A nanobody against a DUF5666 domain-containing protein

The nanobody covered a patch of β-strands and adjoining loops on its target, a DUF5666 domain-containing protein from Gammaproteobacteria. The strands offered mixed hydrophobic and polar surface, while the loops carried prolines and acidic side chains. All structures and outcomes here were computer predictions of binding, not measurements.

Target sequence: MKRQPQVIVLLAAALCAAPAAAHHSWSRYDGEHVITITGNITSIEWASPHVVVQLTVPADGAEPTPWTMEMDPPTLLNRYGLRHDTLKTGMLVKLTGVRARSGAPMMRAVTIEVEDGTVYRVSSRV

Starting nanobody: QVQLVESGGGSVQAGGSLRLSCAASGSVSSIKIVGWFRQAPGKEREGVAALYVAFNEAYYADSVKGRFTVSLDNAKNTVYLQMNSLKPEDTALYYCAAQTSYNNLRFRPSNVDYWGQGTQVTVSA

The predicted pose of the binder on its target:
């Protein structure tokens, strides 16, 4: 019985699949715990496959922390009513979403609120 | 231009409370971050509490967290610092301060656009 070659092939396939699974957008995030983050927009990458917004997030007694906010693609954001010029650097915004499972300062954002109280959907998931 | 005028300082025994007031006038709608610094003799001016006017969110120095509360009365254009459980190390000249931009969220002296004159707080053992 020669299971050794099949086990080696399965291990190699698992190793190749593991890097791809690590990049799955929603699997990187803790979908069971919604958090809210307020911060200042420092940059916006308006591109596919995800719009990415960098924030500086204030904290008690510590230096403000950089956060990365991942959103839906531009086409979907436009359908939600969020245009490319709605968000600008220097704005203070409040986001809800789910944090990276790793504990890194990253969020998959679901909503974004701007200073006038308008709330935009930024994810096809709710 | 913005003018900031502090009041409410004084002397109190340890464990006591004081409430500082900061009346803002002039172009008050330009204020984005407002709050309090303090300076003890021989020490550098340090941030105590900051209120981000958008979303009305407050942030505190570790040394005062849980004891001090910053708040804003928009109708009176007045910012308050409620100081509870005061300690001798809270003795300082307290300054109201304002920033007119969110571009730098660090509430430190170099980012402040407007200062008040200061009000003395003295806490005796």
């Amino acid at each position: 019985m020669k299971r050794q070659p099949q086990v080696i092939v399965l291990l190699a396939a698992a190793l190749c699949a593991a890097p791809a699974a690590a990049h799955h957008s929603w699997s990187r995030y803790d979908g069971e715990h919604v958090i809210t983050i307020t911060g200042n927009i420092t940059s916006i990458e308006w591109a596919s496959p995800h719009v990415v917004v960098q924030l500086t997030v204030p904290a008690d007694g510590a230096e403000p922390t950089p956060w990365t906010m991942e959103m839906d693609p531009p086409t979907l954001l436009n359908r939600y009513g969020l245009r490319h010029d709605t968000l600008k650097t220097g704005m203070l915004v409040k986001l809800t979403g789910v944090r990276a499972r790793s504990g890194a300062p990253m969020m998959r954002a679901v909503t974004i609120e701007v200073e006038d109280g308008t709330v935009y959907r930024v994810s096809s998931r709710v | 231009q913005v003018q900031l005028v502090e009041s409410g300082g004084g002397s109190v025994q340890a464990g006591g409370s004081l409430r500082l007031s900061c009346a803002a006038s002039g172009s008050v709608s330009s204020i984005k971050i407002v709050g309090w610094f303090r300076q003890a003799p021989g020490k550098e001016r340090e941030g105590v509490a900051a209120l981000y006017v958008a979303f009305n969110e407050a942030y505190y120095a570790d040394s005062v967290k849980g004891r001090f509360t910053v708040s804003l009365d928009n109708a009176k254009n007045t910012v308050y610092l409620q100081m509870n459980s005061l300690k001798p190390e809270d003795t300082a000249l307290y300054y109201c301060a304002a920033q007119t931009s969110y571009n730098n969220l660090r509430f430190r002296p170099s980012n402040v656009d407007y200062w008040g004159q200061g009000t003395q707080v003295t806490v005796s053992a």

Residues were numbered sequentially along each chain, without an antibody numbering scheme. At the start, the binder's CDR2 set Phe55 against the target's strands and Tyr59 against its Pro58 and Ala59. Framework residues Tyr60 and Lys65 met target Asp60, and CDR3 reached target Asn40, Leu92 and Glu63, among others. Each candidate was made from the best design so far, called the parent, and compared with it.

1. Binder Tyr59 to Trp, in CDR2, was strongly disfavored by the calculation. The tyrosine had rested on target Pro58 and Ala59, a natural pairing of an aromatic ring with small nonpolar groups. With tryptophan, no reliable complex was obtained, perhaps because the larger indole fitted this loop poorly. The parent was retained.

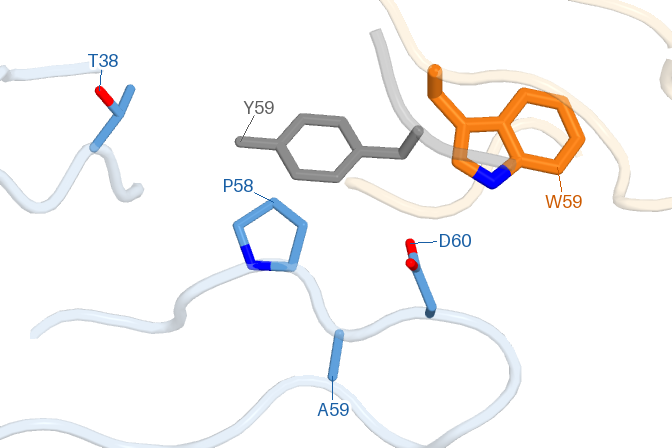
Binder Tyr59 to Trp near target Thr38, Pro58, Ala59 and Asp60, with the old side chain gray, the new one orange and target residues blue. These views use one predicted model apiece and draw its polar contacts as dashes; the discussion ignores those that don't recur across predictions.

2. Binder Asn104 to Gly, in CDR3, was predicted to boost binding. The asparagine had made no lasting contact, whereas the glycine backbone hydrogen-bonded to target Asn40 and Thr56. Lacking a side chain, glycine probably let the loop bend close to the strands. Binder Tyr102 also gained packing on target Asn40 and a hydrogen bond to Glu115, which binder Phe55 now touched too. Binder Tyr52 lost target Leu92, and binder Leu105 lost target Thr56. This candidate became the parent.

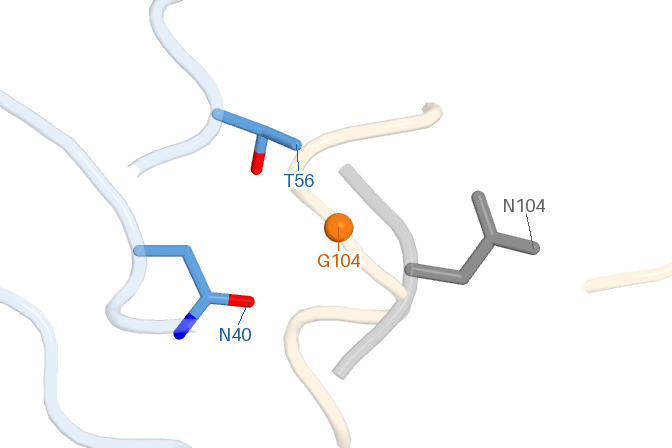
Binder Asn104 to Gly beside target Asn40 and Thr56.

3. Binder Arg106 to Lys, in CDR3, left predicted binding essentially unchanged. Arginine had formed a salt bridge with target Glu63 and lain against Pro64; lysine kept only the proline contact. Packing on target Glu115 passed from binder Phe55 to Tyr102. The salt bridge seemed dispensable, possibly because binder Arg108 also paired with Glu63 in the parent. The replacement was not adopted.

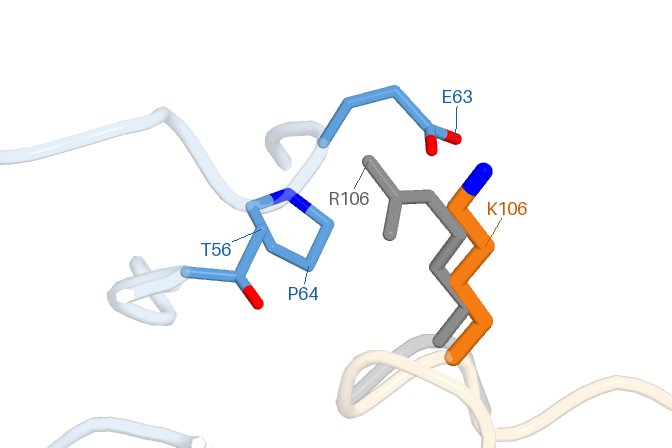
Binder Arg106 to Lys with target Thr56, Glu63 and Pro64.

4. For binder Leu105 to Pro, in CDR3, the predicted effect was negative. Leucine had nestled among target Gly39, Asn40, Pro58, Pro64 and Leu92, while proline only grazed Ala59 and Pro64. Binder Arg106 lost target Pro64, although binder Tyr52 regained Leu92. Proline's short, rigid ring probably could not fill the space between strands and loop. The parent stayed.

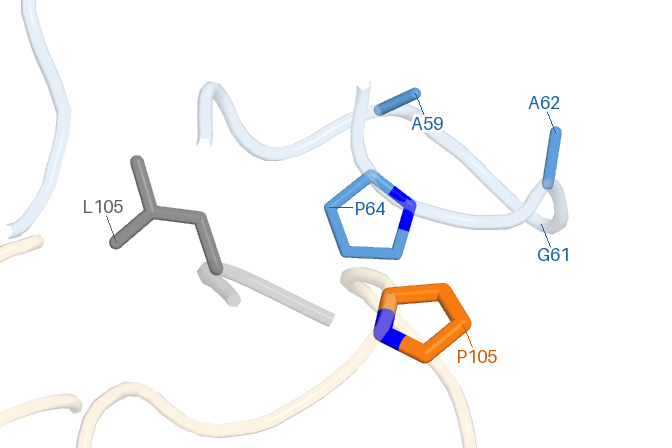
Binder Leu105 to Pro near target Ala59, Gly61, Ala62 and Pro64, with the old binder superimposed on the new pose.

5. Binder Tyr102 to Leu and Leu105 to Phe, both in CDR3, were together predicted to diminish binding sharply. No dependable pose emerged. Tyr102 had packed against target Asn40 and Leu92 and hydrogen-bonded to Glu115, which a leucine side chain cannot do. Phenylalanine might also have crowded the site of Leu105, but this candidate could not separate the two effects. Neither replacement was kept.

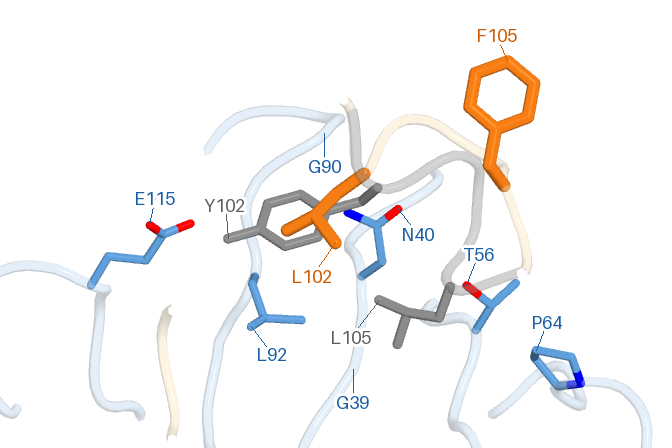
Binder Tyr102 to Leu and Leu105 to Phe, overlaid on the parent's pose, with target Gly39, Asn40, Thr56, Pro64, Gly90, Leu92 and Glu115.

6. Binder Tyr102 to Ser with Arg108 to Lys, both in CDR3, had a strongly negative predicted effect. The complex could not be placed with confidence. Serine kept a hydroxyl but lacked the ring that had covered target Asn40 and Leu92 and carried that group to Glu115. Lysine kept the charge with which Arg108 had bridged to target Glu63. Losing the ring was the chemically larger change, though its share was not isolated. The parent remained.

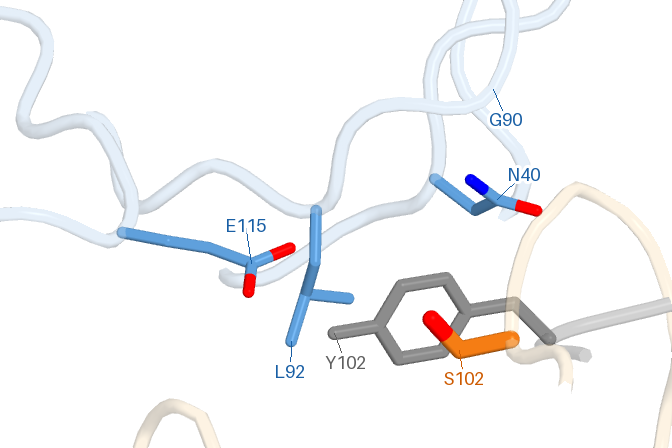
Binder Tyr102 to Ser, overlaid on the parent's pose, with target Asn40, Gly90, Leu92 and Glu115.

7. The candidate carrying binder Tyr59 to Leu was disfavored by the calculation. Leucine still touched target Pro58 but no longer Ala59, and neighboring binder Tyr60 lost its backbone hydrogen bond to target Gly61. Contact with target Glu115 shifted from binder Phe55 to Tyr102. Taken with the tryptophan result, this suggested that the loop suited tyrosine's size and flat shape, not just any hydrophobic group. Tyr59 was retained.

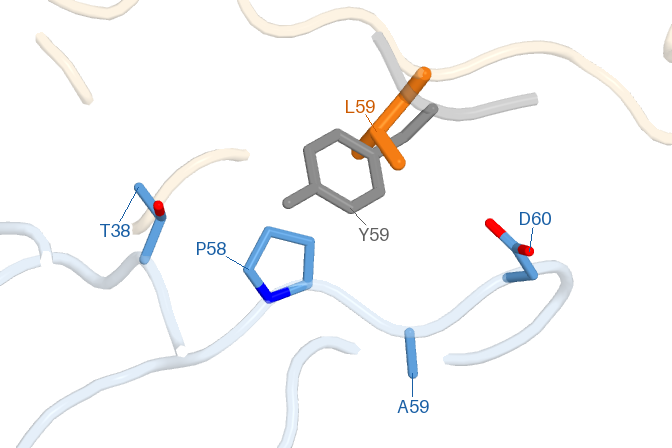
Binder Tyr59 to Leu near target Thr38, Pro58, Ala59 and Asp60.

8. Binder Tyr52 to Ala and Phe55 to Leu, both in CDR2, were jointly predicted to diminish binding. The nanobody adopted a different pose. Tyr52 had leaned on target Pro58, whereas alanine made no persistent contact. Phe55 had spread across target Thr38, Leu92, Val93, Lys94, Glu113, Val114 and Glu115, but leucine lay on Val119 and Tyr120 instead. The broad ring may have anchored the original pose, although neither replacement was tested alone. Both were discarded.

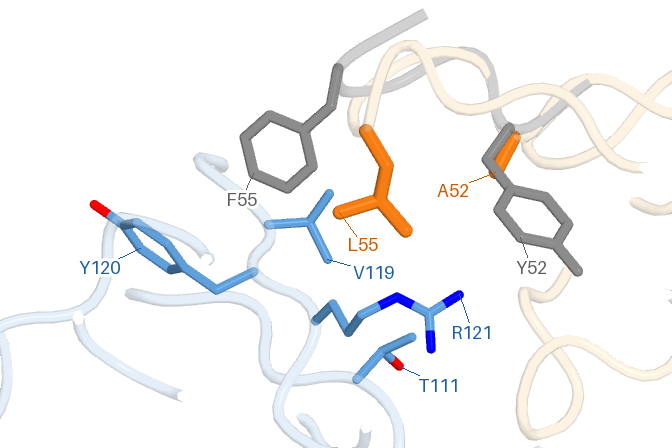
Binder Tyr52 to Ala and Phe55 to Leu near target Thr111, Val119, Tyr120 and Arg121, with the old binder superimposed on the new pose.

9. For binder Tyr102 to Leu on its own, the predicted effect was strongly negative. No credible pose remained without the tyrosine's contacts to target Asn40, Leu92 and Glu115. This replacement was therefore sufficient to account for the outcome of candidate 5, leaving the effect of Phe105 unknown. The site appeared to need both a ring for packing and a far-reaching hydroxyl, which neither leucine nor serine supplied. The parent was kept.

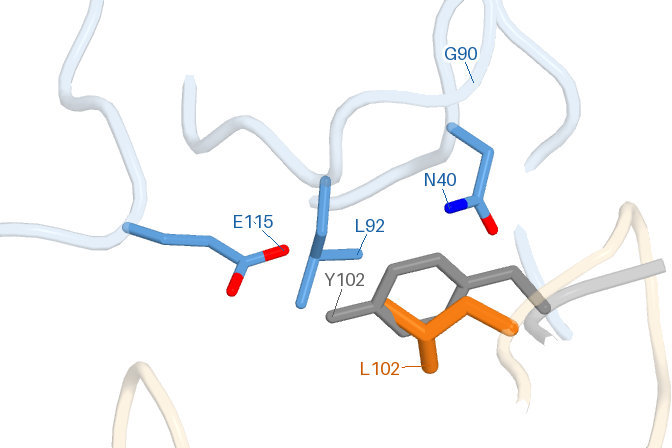
Binder Tyr102 to Leu with target Asn40, Gly90, Leu92 and Glu115.

10. The calculation heavily disfavored binder Tyr59 to Ile combined with Arg108 to Asn. It gave no trustworthy complex. Branched isoleucine replaced the flat ring on target Pro58 and Ala59, and neutral asparagine could not form the salt bridge to target Glu63. The result agreed with a preference for Tyr59, but either replacement could have been responsible. Neither was carried forward.

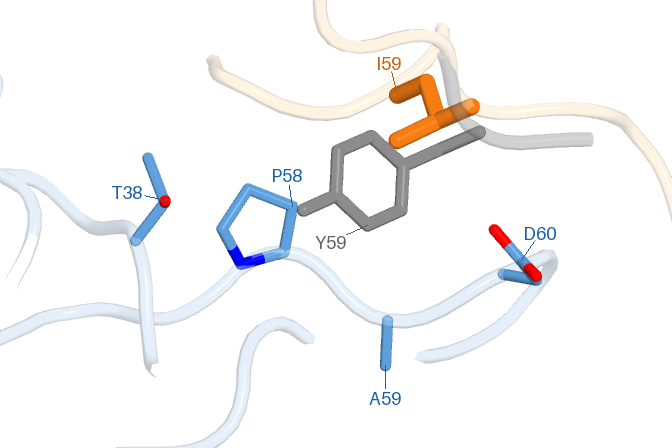
Binder Tyr59 to Ile near target Thr38, Pro58, Ala59 and Asp60.

11. Binder Gly104 to Glu was predicted to diminish binding. The backbone hydrogen bonds to target Asn40 and Thr56 disappeared, and glutamate found no stable partner. Hydrogen bonds from binder Tyr102 to target Glu115 and from binder Tyr60 to target Gly61 were lost too, as was Phe55's contact with Glu115. New packing of binder Tyr52 and Ala54 on target Leu92, and of Leu105 on target Thr56, evidently did not compensate. The interface partly resembled the one with Asn104, and glycine was kept.

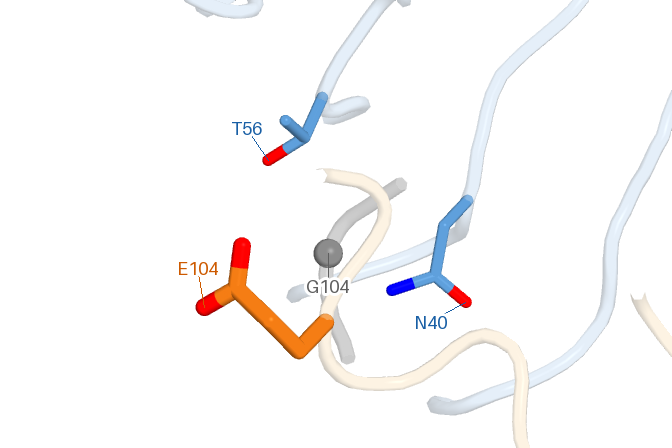
Binder Gly104 to Glu beside target Asn40 and Thr56.

12. Binder Gly104 to Ser had a large negative predicted effect. Where glycine had bonded to target Asn40 and Thr56, even this small side chain left no well-defined pose. The close approach may have required a backbone conformation that favors glycine. The contacts did not explain why serine fared worse than the larger glutamate. The parent stood.

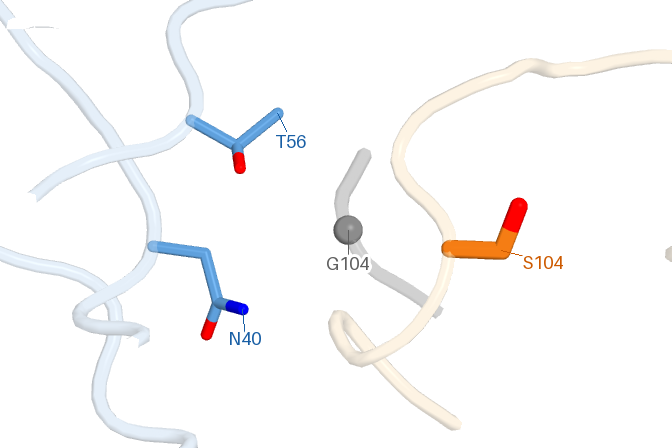
Binder Gly104 to Ser beside target Asn40 and Thr56.

13. Binder Asn56 to Gly in CDR2, together with Gln99 to Met in CDR3, was favored by the calculation. Neither position made steady contact with the target before or after. Elsewhere, binder Tyr52 gained packing on target Leu92, and binder Tyr102 on target Glu115. The benefit was presumably indirect, perhaps through an easier turn beside binder Phe55 or altered support for CDR3, and could not be assigned to either replacement. Both entered the new parent.

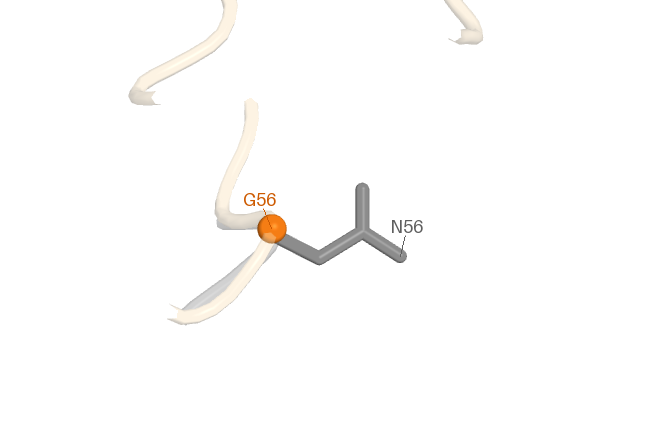
Binder Asn56 to Gly, with no target residue near enough to be drawn.

14. A steep drop in binding was predicted for binder Gly104 to Pro. No convincing pose was found. Proline lacks a backbone NH and restricts the chain, so it probably could not reproduce glycine's hydrogen bonding to target Asn40 and Thr56. Gly104 stayed in the parent.

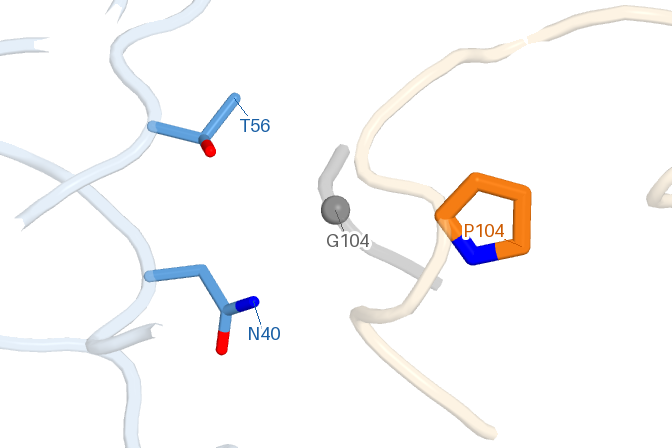
Binder Gly104 to Pro beside target Asn40 and Thr56.

15. For binder Tyr52 to Leu, the predicted effect was positive. Tyrosine had touched target Pro58 and Leu92, whereas leucine touched only Leu92. A compact aliphatic side chain may have fitted that hydrophobic neighbor more comfortably, but the contacts alone did not explain the gain. This candidate became the parent.

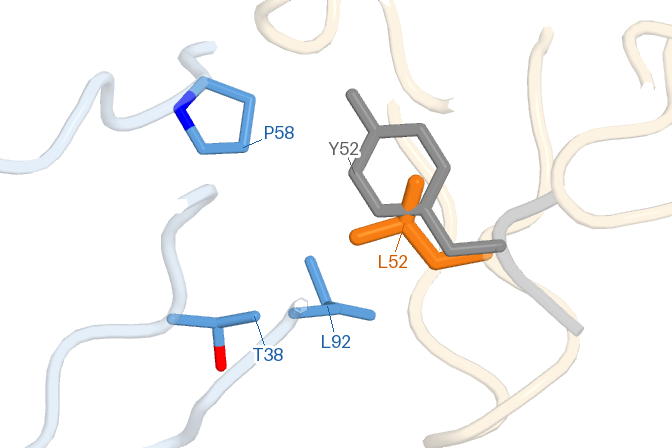
Binder Tyr52 to Leu with target Thr38, Pro58 and Leu92.

Candidate 15 was the best design overall, combining Tyr52 to Leu, Asn56 to Gly, Gln99 to Met and Asn104 to Gly. It was predicted to bind much better than the starting nanobody, with a confidently modelled interface.

Final nanobody: QVQLVESGGGSVQAGGSLRLSCAASGSVSSIKIVGWFRQAPGKEREGVAALLVAFGEAYYADSVKGRFTVSLDNAKNTVYLQMNSLKPEDTALYYCAAMTSYNGLRFRPSNVDYWGQGTQVTVSA

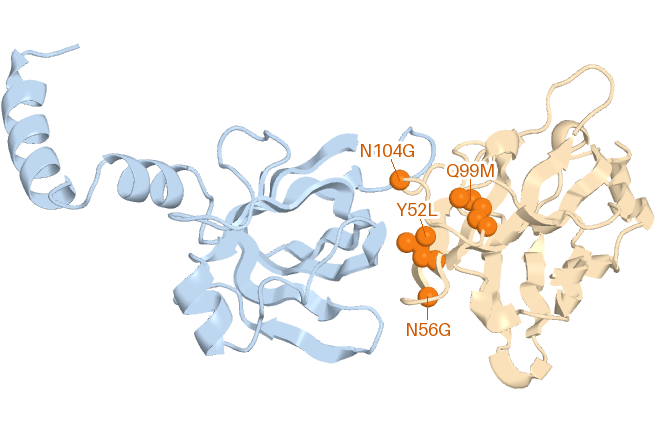
The final complex, with the target pale blue, the binder pale orange and side chains that differ from the start shown as orange spheres.

Against this target, the predictions favored a nonpolar cover over Leu92, supplied by binder Leu52, Phe55, Tyr102 and Leu105. They most clearly favored glycine at binder position 104, bonding through its backbone to target Asn40 and Thr56, and tyrosine at 102, reaching target Glu115. Tyrosine at binder position 59 suited target Pro58 and Ala59, while leucine at 105 bridged strands and loop. Phe55 made the broadest contact, though it was changed only as part of a pair, as were the favored Gly56 and Met99.

Around this core, binder Lys32, Lys65, and Arg106 with Arg108 formed modelled salt bridges to target Glu115, Asp60 and Glu63, respectively, though the one from Arg106 appeared expendable. Binder Glu57 hydrogen-bonded to target Thr38, and the Tyr60 backbone to target Asp60 and Gly61. The calculations argued against every side chain tried in place of Gly104, against proline at 105, against removing the ring at 102, and against bulkier or aliphatic substitutes for Tyr59.